# Mutating an antibody Fv against a DUF3888 domain-containing protein

Target, a DUF3888 domain-containing protein from Planococcaceae: MRKIIFIFCMLLLPTDAHGILPKGTKENLLEDATKTNATERITRELLIEEAFLRSMSGEISNSIKDYYGEIWLYFLPRITKVTKNEAEDNFDVTVQVVTYQRAIMPPYGLETVTFRIPGYKVLNFQHKEIKEGDLPEDEFNLDVK

Starting Fv, with each chain numbered sequentially: VH: QVQLVQSGAEVKKPGSSVKVSCKASGYALKKYSLHWVRQAPGQGLEWIGYIKLFIDYIEYNQKFKDKATITADESTNTAYMELSSLRSEDTAVYYCARLDYDAAYWGQGTLVTVSS VL: DIQMTQSPSTLSASVGDRVTITCSASSSVNSVHWYQQKPGKAPKLLIYTTSNLASGVPARFSGSGSGTEFTLTISSLQPDDFATYYCHQRDDLPFTFGQGTKVEVK

Predicted complex (target, then binder):
Amino acid sequence: MRKIIFIFCMLLLPTDAHGILPKGTKENLLEDATKTNATERITRELLIEEAFLRSMSGEISNSIKDYYGEIWLYFLPRITKVTKNEAEDNFDVTVQVVTYQRAIMPPYGLETVTFRIPGYKVLNFQHKEIKEGDLPEDEFNLDVK
Amino acid sequence: QVQLVQSGAEVKKPGSSVKVSCKASGYALKKYSLHWVRQAPGQGLEWIGYIKLFIDYIEYNQKFKDKATITADESTNTAYMELSSLRSEDTAVYYCARLDYDAAYWGQGTLVTVSS
Amino acid sequence: DIQMTQSPSTLSASVGDRVTITCSASSSVNSVHWYQQKPGKAPKLLIYTTSNLASGVPARFSGSGSGTEFTLTISSLQPDDFATYYCHQRDDLPFTFGQGTKVEVK
């Protein structure tokens, strides 16, 4: 299992910084930009995942409500699998979340949901009760893309 | 053997601050929520807030939002609560607690006395 | 805020008595937890999620209720049971306790 490590902040790159920053700062920013290309790609991928998961919040919430028969909230959303179906020109996306009723307190559910996109049809829903000590840790690292 | 051990009693003057520590043993503080609860002399229990270090989340009872600051140090497995601008009505026993779904683990309590 | 109101505030009882303590929530909660506290000690969990006995708690303790009305019952009071009892909700922020019920010797 590998972990993704965020090492760097987003930097304003050379064109915007040239006229504004102190001379030493400008030189450091150019050097740091070269070193952070891999980090910049990883940051972009994480932001795209976050944006995608936020765009799906209604579909995720609806699948959870369908399972429990009542409203449950969630945190720690992540994408665990993406499959492109070439012949059908669609995607199967598996999302995992931790559910709770209120106040981010147990009892917790670990919900694994597969959506077909476009259309957001729920293909599979798996539920597991988990304790607070078993909340999923971030398993992403630099080798996971 | 989960255990929470708090720092000792404090006597403070009005207007000062105090920082209470809560050292966890038998488990990683990061893995469970840690709550702070107070009890004024002869009174009931009052929830102050919690920290969920796993997700870097802190929630306060709005009554205490400008009074209490909850922090933790993962490397020492220790949580802290700082009380600012102390007044006589802040005199209480302050508890840290891990409140699981089916179990509870409480520190021994820290008496903070605010007197002129 | 969900206010938890216990009744009675103080209860005088004898060993062997059946003791019932009520806890009313100002709005619906999914469950309550019951704590016992003796002077100078931290609270001790008795009942979790309305009706489940915590580990090591004697079977004479029981809990019931739903919505806004909950009860703690001690079927036959023992000398060790003279203490103050609190109901507690963790369903809605801020988490709140009842004001307490002191069970004392008659």
């Amino acid at each position: 299992m590998r972990k993704i490590i965020f090492i760097f902040c987003m930097l304003l790159l050379p064109t915007d910084a040239h006229g504004i920053l102190p001379k030493g700062t400008k030189e450091n920013l150019l050097e740091d930009a070269t070193k952070t290309n891999a980090t910049e790609r990883i940051t972009r991928e994480l932001l795209i995942e976050e944006a995608f998961l936020r765009s799906m919040s209604g579909e995720i919430s609806n699948s959870i409500k369908d399972y429990y028969g009542e409203i449950w909230l969630y945190f720690l959303p992540r994408i665990t699998k993406v499959t492109k179906n070439e012949a059908e020109d669609n995607f199967d996306v598996t999302v995992q979340v931790v559910t709770y009723q209120r106040a981010i307190m147990p009892p917790y559910g670990l919900e694994t949901v597969t959506f077909r996109i476009p259309g957001y049809k729920v293909l599979n829903f798996q539920h597991k009760e988990i304790k607070e000590g078993d909340l999923p840790e971030d398993e992403f690292n630099l080798d996971v893309k | 053997q989960v255990q929470l051990v708090q720092s000792g009693a404090e006597v403070k003057k009005p207007g000062s601050s105090v920082k209470v520590s809560c050292k966890a043993s038998g488990y990683a503080l990061k893995k469970y929520s840690l709550h702070w609860v107070r009890q004024a002399p002869g009174q009931g229990l009052e929830w102050i807030g919690y920290i969920k270090l796993f997700i870097d989340y802190i929630e306060y009872n709005q009554k205490f939002k400008d009074k209490a600051t909850i922090t933790a140090d993962e490397s020492t497995n220790t949580a802290y609560m700082e009380l600012s601008s102390l007044r006589s009505e802040d005199t209480a026993v302050y508890y840290c607690a891990r409140l699981d779904y089916d179990a509870a683990y409480w520190g021994q309590g820290t008496l903070v006395t605010v007197s002129s | 805020d969900i206010q938890m109101t216990q009744s009675p505030s103080t209860l005088s009882a004898s060993v062997g008595d059946r003791v019932t303590i009520t806890c009313s929530a100002s709005s619906s909660v999914n469950s309550v937890h019951w704590y016992q506290q003796k002077p100078g000690k931290a609270p001790k969990l008795l009942i979790y999620t309305t009706s489940n006995l915590a580990s090591g708690v004697p079977a004479r303790f029981s809990g019931s209720g739903s919505g806004t009305e909950f009860t703690l019952t001690i079927s036959s009071l023992q000398p060790d049971d003279f203490a103050t009892y609190y109901c507690h909700q963790r369903d809605d922020l801020p988490f709140t306790f009842g004001q307490g019920t002191k069970v004392e010797v008659k």

All structures and outcomes here are computed predictions, untested by experiment.

## Candidate 1

With heavy-chain p.Tyr57Phe and light-chain p.Asn30Arg, predicted binding is essentially unchanged from the parent, the best design so far. Phe57 still rests against target Ile104, so the hydroxyl seems dispensable. Arg30 keeps the hydrogen bond to target Gln101 and adds packing, a gain possibly offset by the nearby positive charge of target Arg102.

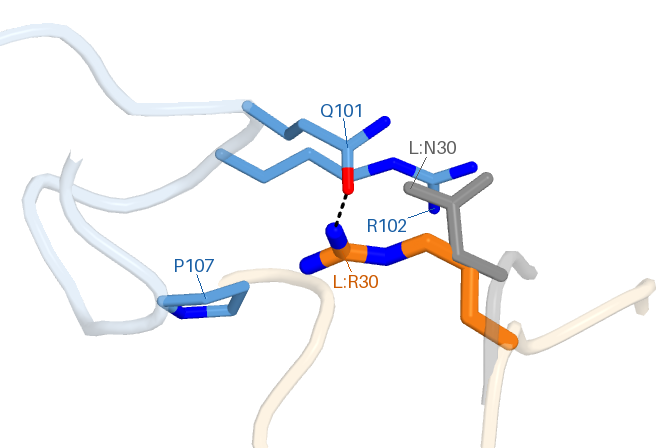
Light-chain p.Asn30Arg, with the old side chain gray, the new one orange, and target Gln101, Arg102 and Pro107 blue. Dashes in these pictures mark polar contacts in a single prediction; the description keeps to bonds found in a majority of the models.

## Candidate 2

The predicted affinity of the heavy-chain p.Ser33Lys and p.His35Ile variant falls far behind the parent's. In the parent, Ser33 hydrogen-bonds to target Glu132 and His35 lies against target Met105. The variant cannot be placed reliably on the target, so neither its contacts nor the responsible mutation can be identified.

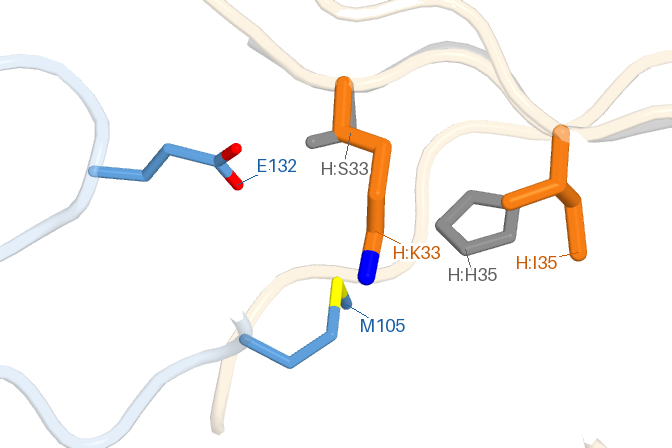
Heavy-chain p.Ser33Lys and p.His35Ile, overlaid on the parent's pose beside target Met105 and Glu132.

## Candidate 3

The binder with heavy-chain p.Lys31Arg and p.Lys52Arg is predicted to match the parent. Both positions stay positive, preserving salt bridges to target Glu137 and Glu132, respectively. Arg31 adds hydrogen bonds to the target backbone at Gly133 and Leu135, but heavy-chain His35, Tyr50 and Tyr57 lose contacts along target Ala103 to Met105. Gains and losses may cancel.

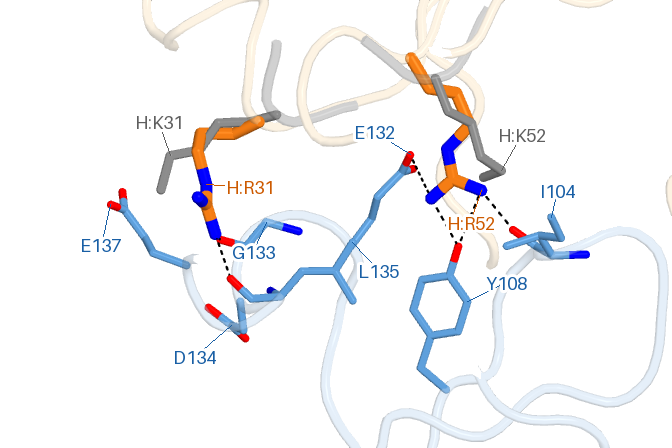
Heavy-chain p.Lys31Arg and p.Lys52Arg with target Ile104, Tyr108, Glu132, Gly133, Leu135 and Glu137.

## Candidate 4

Heavy-chain p.His35Asn and p.Tyr57Val greatly weaken predicted binding relative to the parent. Smaller side chains replace the rings that touch target Met105 and Ile104. Lost packing is a possible cause, but the variant yields no dependable structure to confirm it.

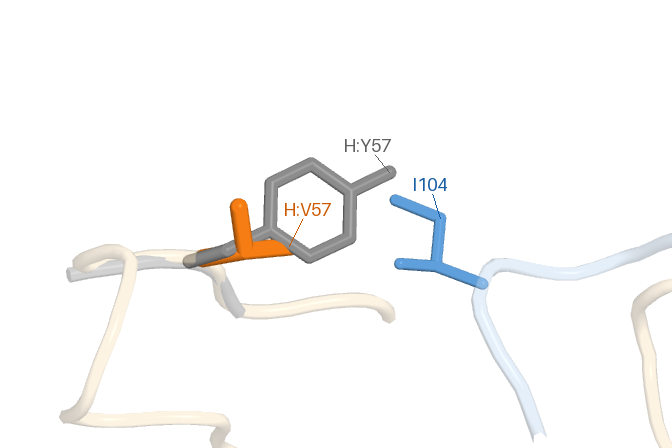
Heavy-chain p.Tyr57Val, overlaid on the parent's pose beside target Ile104.

## Candidate 5

The computed affinity of the variant with heavy-chain p.Lys52Arg and light-chain p.Asp91Thr comes out even with the parent's. Arg52 retains lysine's polar contacts with target Ile104, Tyr108 and Glu132, while Thr91 settles against target Arg102, which aspartate only grazes. The heavy-chain contacts lost in candidate 3 disappear again, suggesting that the shared Arg52 rearranges its neighbours.

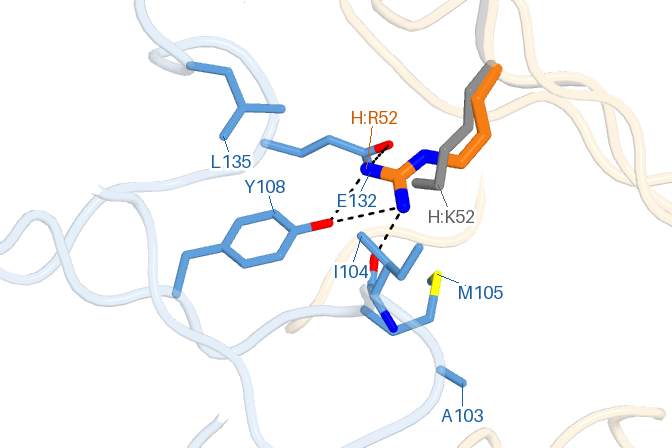
Heavy-chain p.Lys52Arg near target Ile104, Tyr108 and Glu132, with the parent overlaid on the new pose.

## Candidate 6

The binder with heavy-chain p.Phe54Met and light-chain p.Phe95Ile is expected to perform like the parent. Met54 keeps target Leu135 but loses Pro136 and Glu137, and Ile95 keeps target Met105 but loses Ala103. Both replacements remain hydrophobic, and new packing elsewhere, including light-chain Arg90 against target Met105, may compensate.

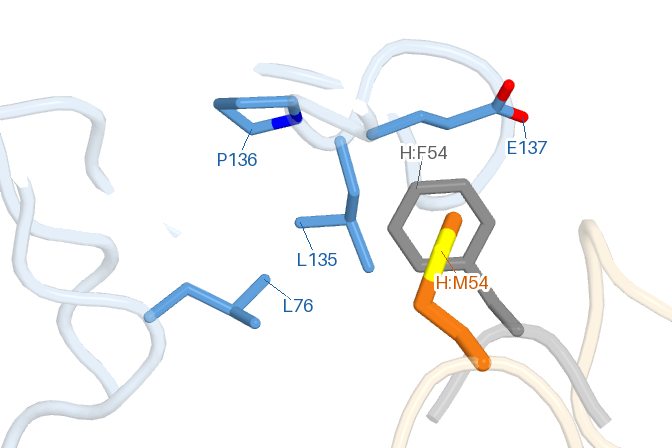
Heavy-chain p.Phe54Met with target Leu76, Leu135, Pro136 and Glu137.

## Candidate 7

Heavy-chain p.Lys52Ala and light-chain p.Asp91Ser leave predicted binding about level with the parent's. Ala52 gives up all of lysine's contacts, including the salt bridge to target Glu132. Ser91 meets target Arg102 and forms a backbone hydrogen bond with target Ala103. Either Lys52 contributes less than its contacts suggest, or gains elsewhere cover its loss.

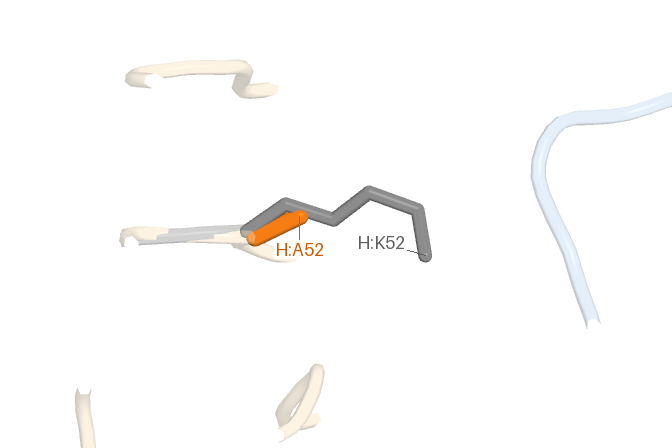
Heavy-chain p.Lys52Ala, with the parent overlaid on the new pose and no target residue near enough to show.

## Candidate 8

The predicted affinity of the variant with heavy-chain p.Tyr57Asn and light-chain p.Leu93Tyr comes out ahead of the parent's. Asn57 lets go of target Ile104. Tyr93 preserves leucine's packing against target Ala103 and adds a hydrogen bond to the Ile104 backbone, so a ring with a polar tip plausibly suits this loop, though neither mutation is tested alone.

Light-chain Ser28 and Asp91 also engage target Arg102, but similar contacts bring no net gain in candidate 7. Both mutations are carried forward into the new parent.

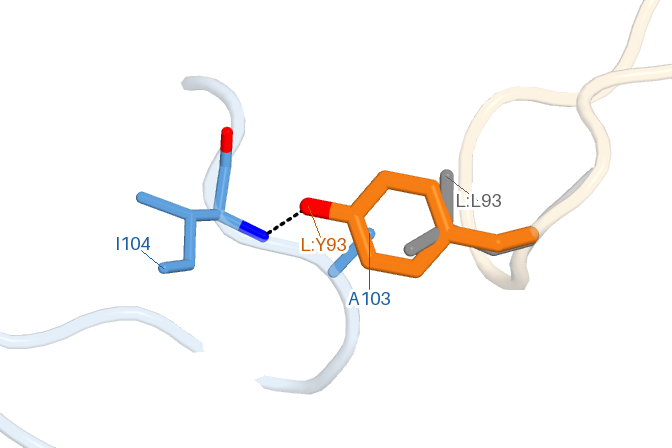
Light-chain p.Leu93Tyr near target Ala103 and Ile104, with the previous parent overlaid on the new pose.

## Candidate 9

The binder with heavy-chain p.Ser33Ala and p.Asp56Asn is predicted to underperform the parent. Ala33 keeps the backbone hydrogen bond to target Glu132 but loses the one from serine's hydroxyl, gaining nothing in exchange. That may explain the decline, since position 56 has no lasting target contact in either form, although its lost charge could also matter.

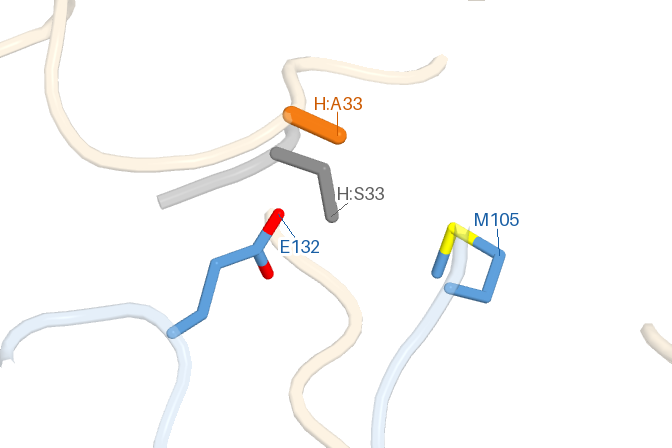
Heavy-chain p.Ser33Ala with target Met105 and Glu132.

## Candidate 10

With light-chain p.Ser28Asp and p.Phe95Tyr, modelled binding is far weaker than the parent's. Asp28 retains the backbone hydrogen bond to target Arg102, and Tyr95 still touches target Ala103 and Met105, though heavy-chain Tyr50 loses Met105. The added hydroxyl may sit poorly in these nonpolar surroundings, but the contacts do not explain so large a drop.

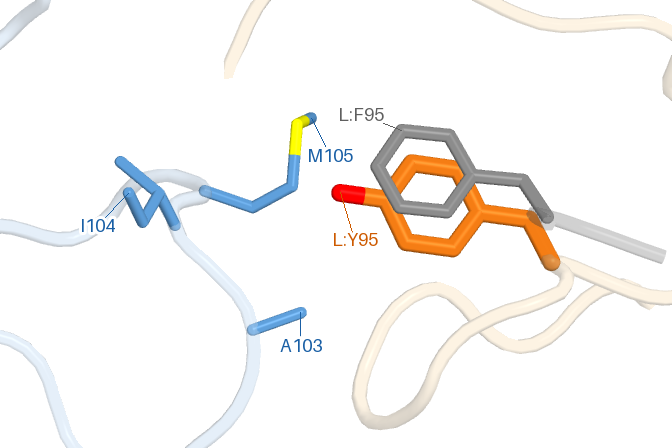
Light-chain p.Phe95Tyr with target Ala103, Ile104 and Met105.

## Candidate 11

The computed affinity of the light-chain p.Val29Trp and p.Asp92Gln variant comes out behind the parent's. Both new side chains lean on target Arg102, but neutral Gln92 cannot keep aspartate's salt bridge to it. Light-chain Ser28 and Asp91 also lose that arginine, and Asn30 loses target Gln101. Packing appears a poor substitute for this polar network.

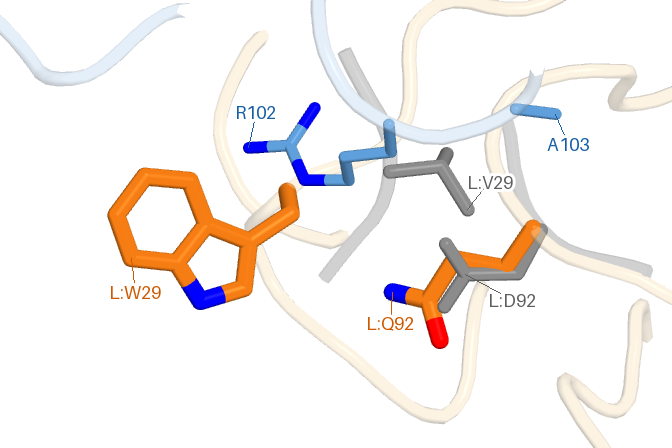
Light-chain p.Val29Trp and p.Asp92Gln with target Arg102 and Ala103.

## Candidate 12

The binder with heavy-chain p.Phe54Leu and p.Ile55Val matches the parent in predicted affinity. Leu54 touches target Leu135 and Glu137, and Val55 still reaches target Phe75 and Leu76. Heavy-chain Lys30 gains a salt bridge to target Glu137, while light-chain Asn30 loses its hydrogen bond. This patch seems to accept somewhat smaller hydrophobic residues.

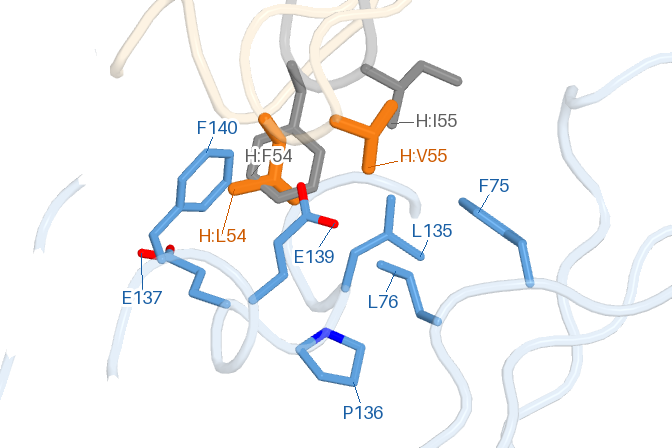
Heavy-chain p.Phe54Leu and p.Ile55Val with target Phe75, Leu76, Leu135, Pro136 and Glu137.

## Candidate 13

Heavy-chain p.Ala28Ile and light-chain p.Asn30Ser sharply weaken predicted binding relative to the parent. Before mutation, Ala28 has no stable target contact and Asn30 hydrogen-bonds to target Gln101. The variant's placement is too uncertain to interpret. Candidate 12 loses that bond without a net penalty, so the cause remains unclear.

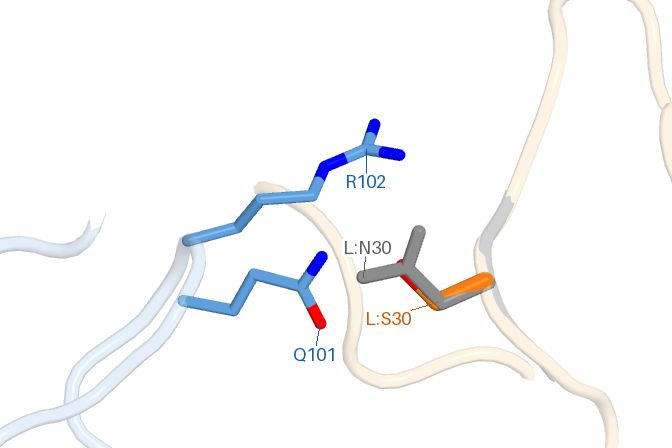
Light-chain p.Asn30Ser, overlaid on the parent's pose beside target Gln101 and Arg102.

## Candidate 14

The modelled affinity of the heavy-chain p.Ser33Phe and p.Asn57Met variant comes out ahead of the parent's. Phe33 trades serine's hydrogen bonds to target Glu132 for packing against target Ile104 and Met105, and Met57 reaches Ile104, which asparagine does not.

The pose shifts: heavy-chain His35 leaves target Met105, and heavy-chain Lys52 moves its hydrogen bond from the backbone of target Ile104 to that of Glu132. Covering the loop's hydrophobic side chains plausibly repays the lost bonds, as Ala33 cannot, though the two mutations' contributions are not separable. Both are carried forward into the new parent.

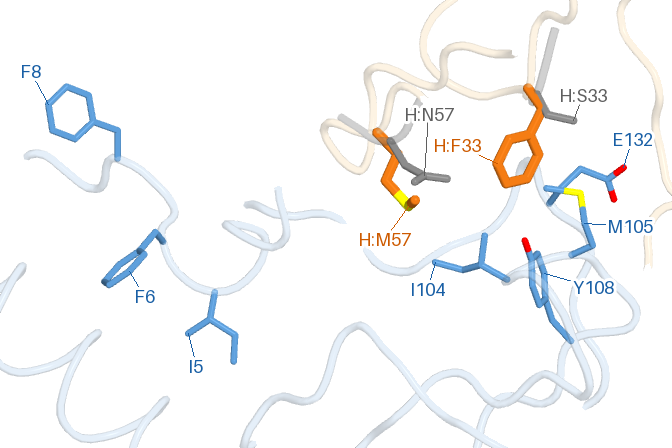
Heavy-chain p.Ser33Phe and p.Asn57Met with target Ile104, Met105, Tyr108 and Glu132.

## Candidate 15

The binder with heavy-chain p.Tyr101Lys and light-chain p.Phe95His is expected to underperform the parent. Lys101 gains a salt bridge to target Glu129 and keeps Pro106 but loses Pro107. His95 keeps target Met105 but loses Ala103. The pose moves, and heavy-chain Phe33 parts from target Ile104. The new charge pair apparently fails to make up for lost nonpolar contact.

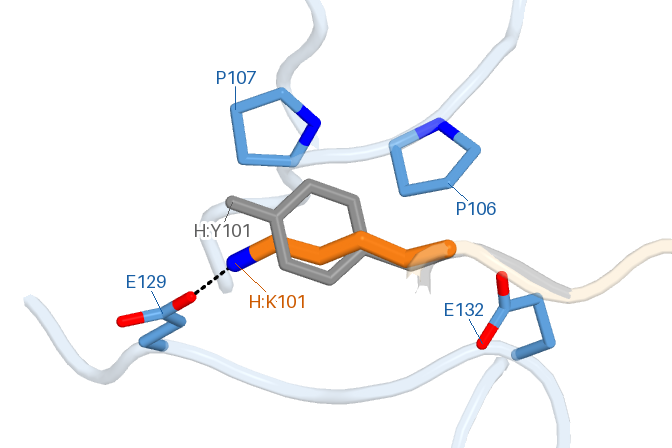
Heavy-chain p.Tyr101Lys near target Pro106, Pro107, Glu129 and Glu132, with the parent overlaid on the new pose.

## Candidate 16

With heavy-chain p.Ile55Val and light-chain p.Val29Glu, predicted binding is weaker than the parent's. Val55 holds target Leu76 but loses Phe75, and heavy-chain Phe33 loses target Ile104. Glu29, like valine, only brushes target Arg102 and forms no salt bridge. Val55 is tolerated in candidate 12, so Glu29 or the different background may be responsible.

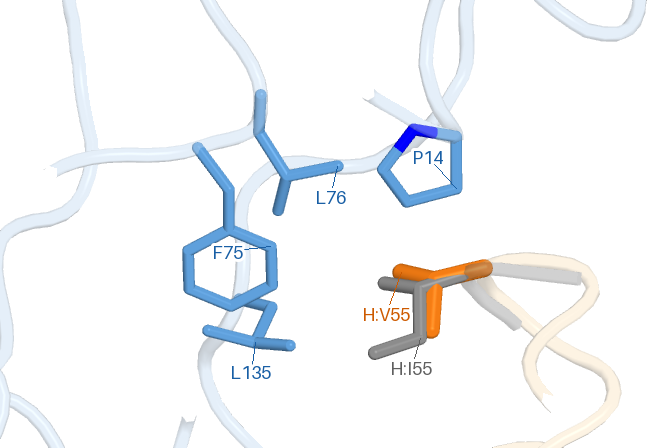
Heavy-chain p.Ile55Val near target Phe75, Leu76 and Leu135, with the parent overlaid on the new pose.

## The final design

Candidate 14 is the best overall: VH: QVQLVQSGAEVKKPGSSVKVSCKASGYALKKYFLHWVRQAPGQGLEWIGYIKLFIDMIEYNQKFKDKATITADESTNTAYMELSSLRSEDTAVYYCARLDYDAAYWGQGTLVTVSS VL: DIQMTQSPSTLSASVGDRVTITCSASSSVNSVHWYQQKPGKAPKLLIYTTSNLASGVPARFSGSGSGTEFTLTISSLQPDDFATYYCHQRDDYPFTFGQGTKVEVK

It differs from the start by heavy-chain p.Ser33Phe and p.Tyr57Met and light-chain p.Leu93Tyr. Its predicted binding is far better than the starting Fv's, with moderate confidence in the modelled interface.

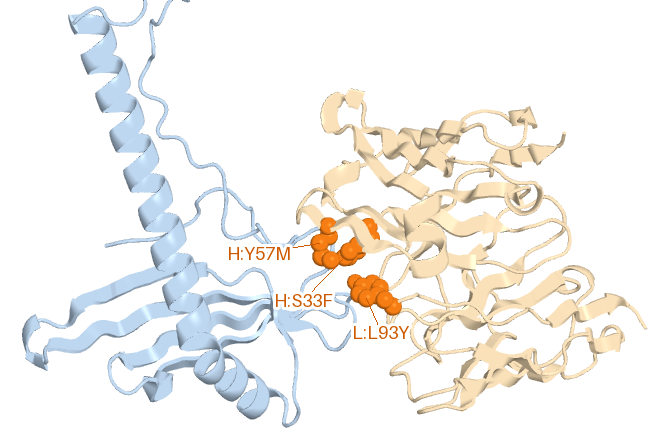
The final complex, with the target pale blue, the binder pale orange and side chains that differ from the start as orange spheres.

## What the predictions favor

The predictions favor hydrophobic and aromatic cover for the target loop from Ala103 to Pro107. Heavy-chain Phe33, Tyr50, Met57 and Tyr101 provide it together with light-chain Phe95 and Tyr93, the last also hydrogen-bonding to the loop's backbone. Heavy-chain positions 54 and 55 suit hydrophobic side chains, with some freedom in size, against target Leu135, Phe75 and Leu76.

Charged contacts complete the interface, with light-chain Asp92 pairing with target Arg102 and heavy-chain Asp102 with target Lys131. Extra salt bridges do not by themselves ensure better predicted binding.

Because every mutation is tested in a pair, the cautions are provisional. In the heavy chain, the predictions argue against lysine or alanine at 33, replacing His35, and lysine at 101. In the light chain, they argue against more polar rings at 95, bulky or acidic residues at 29, and removing the charge at 92.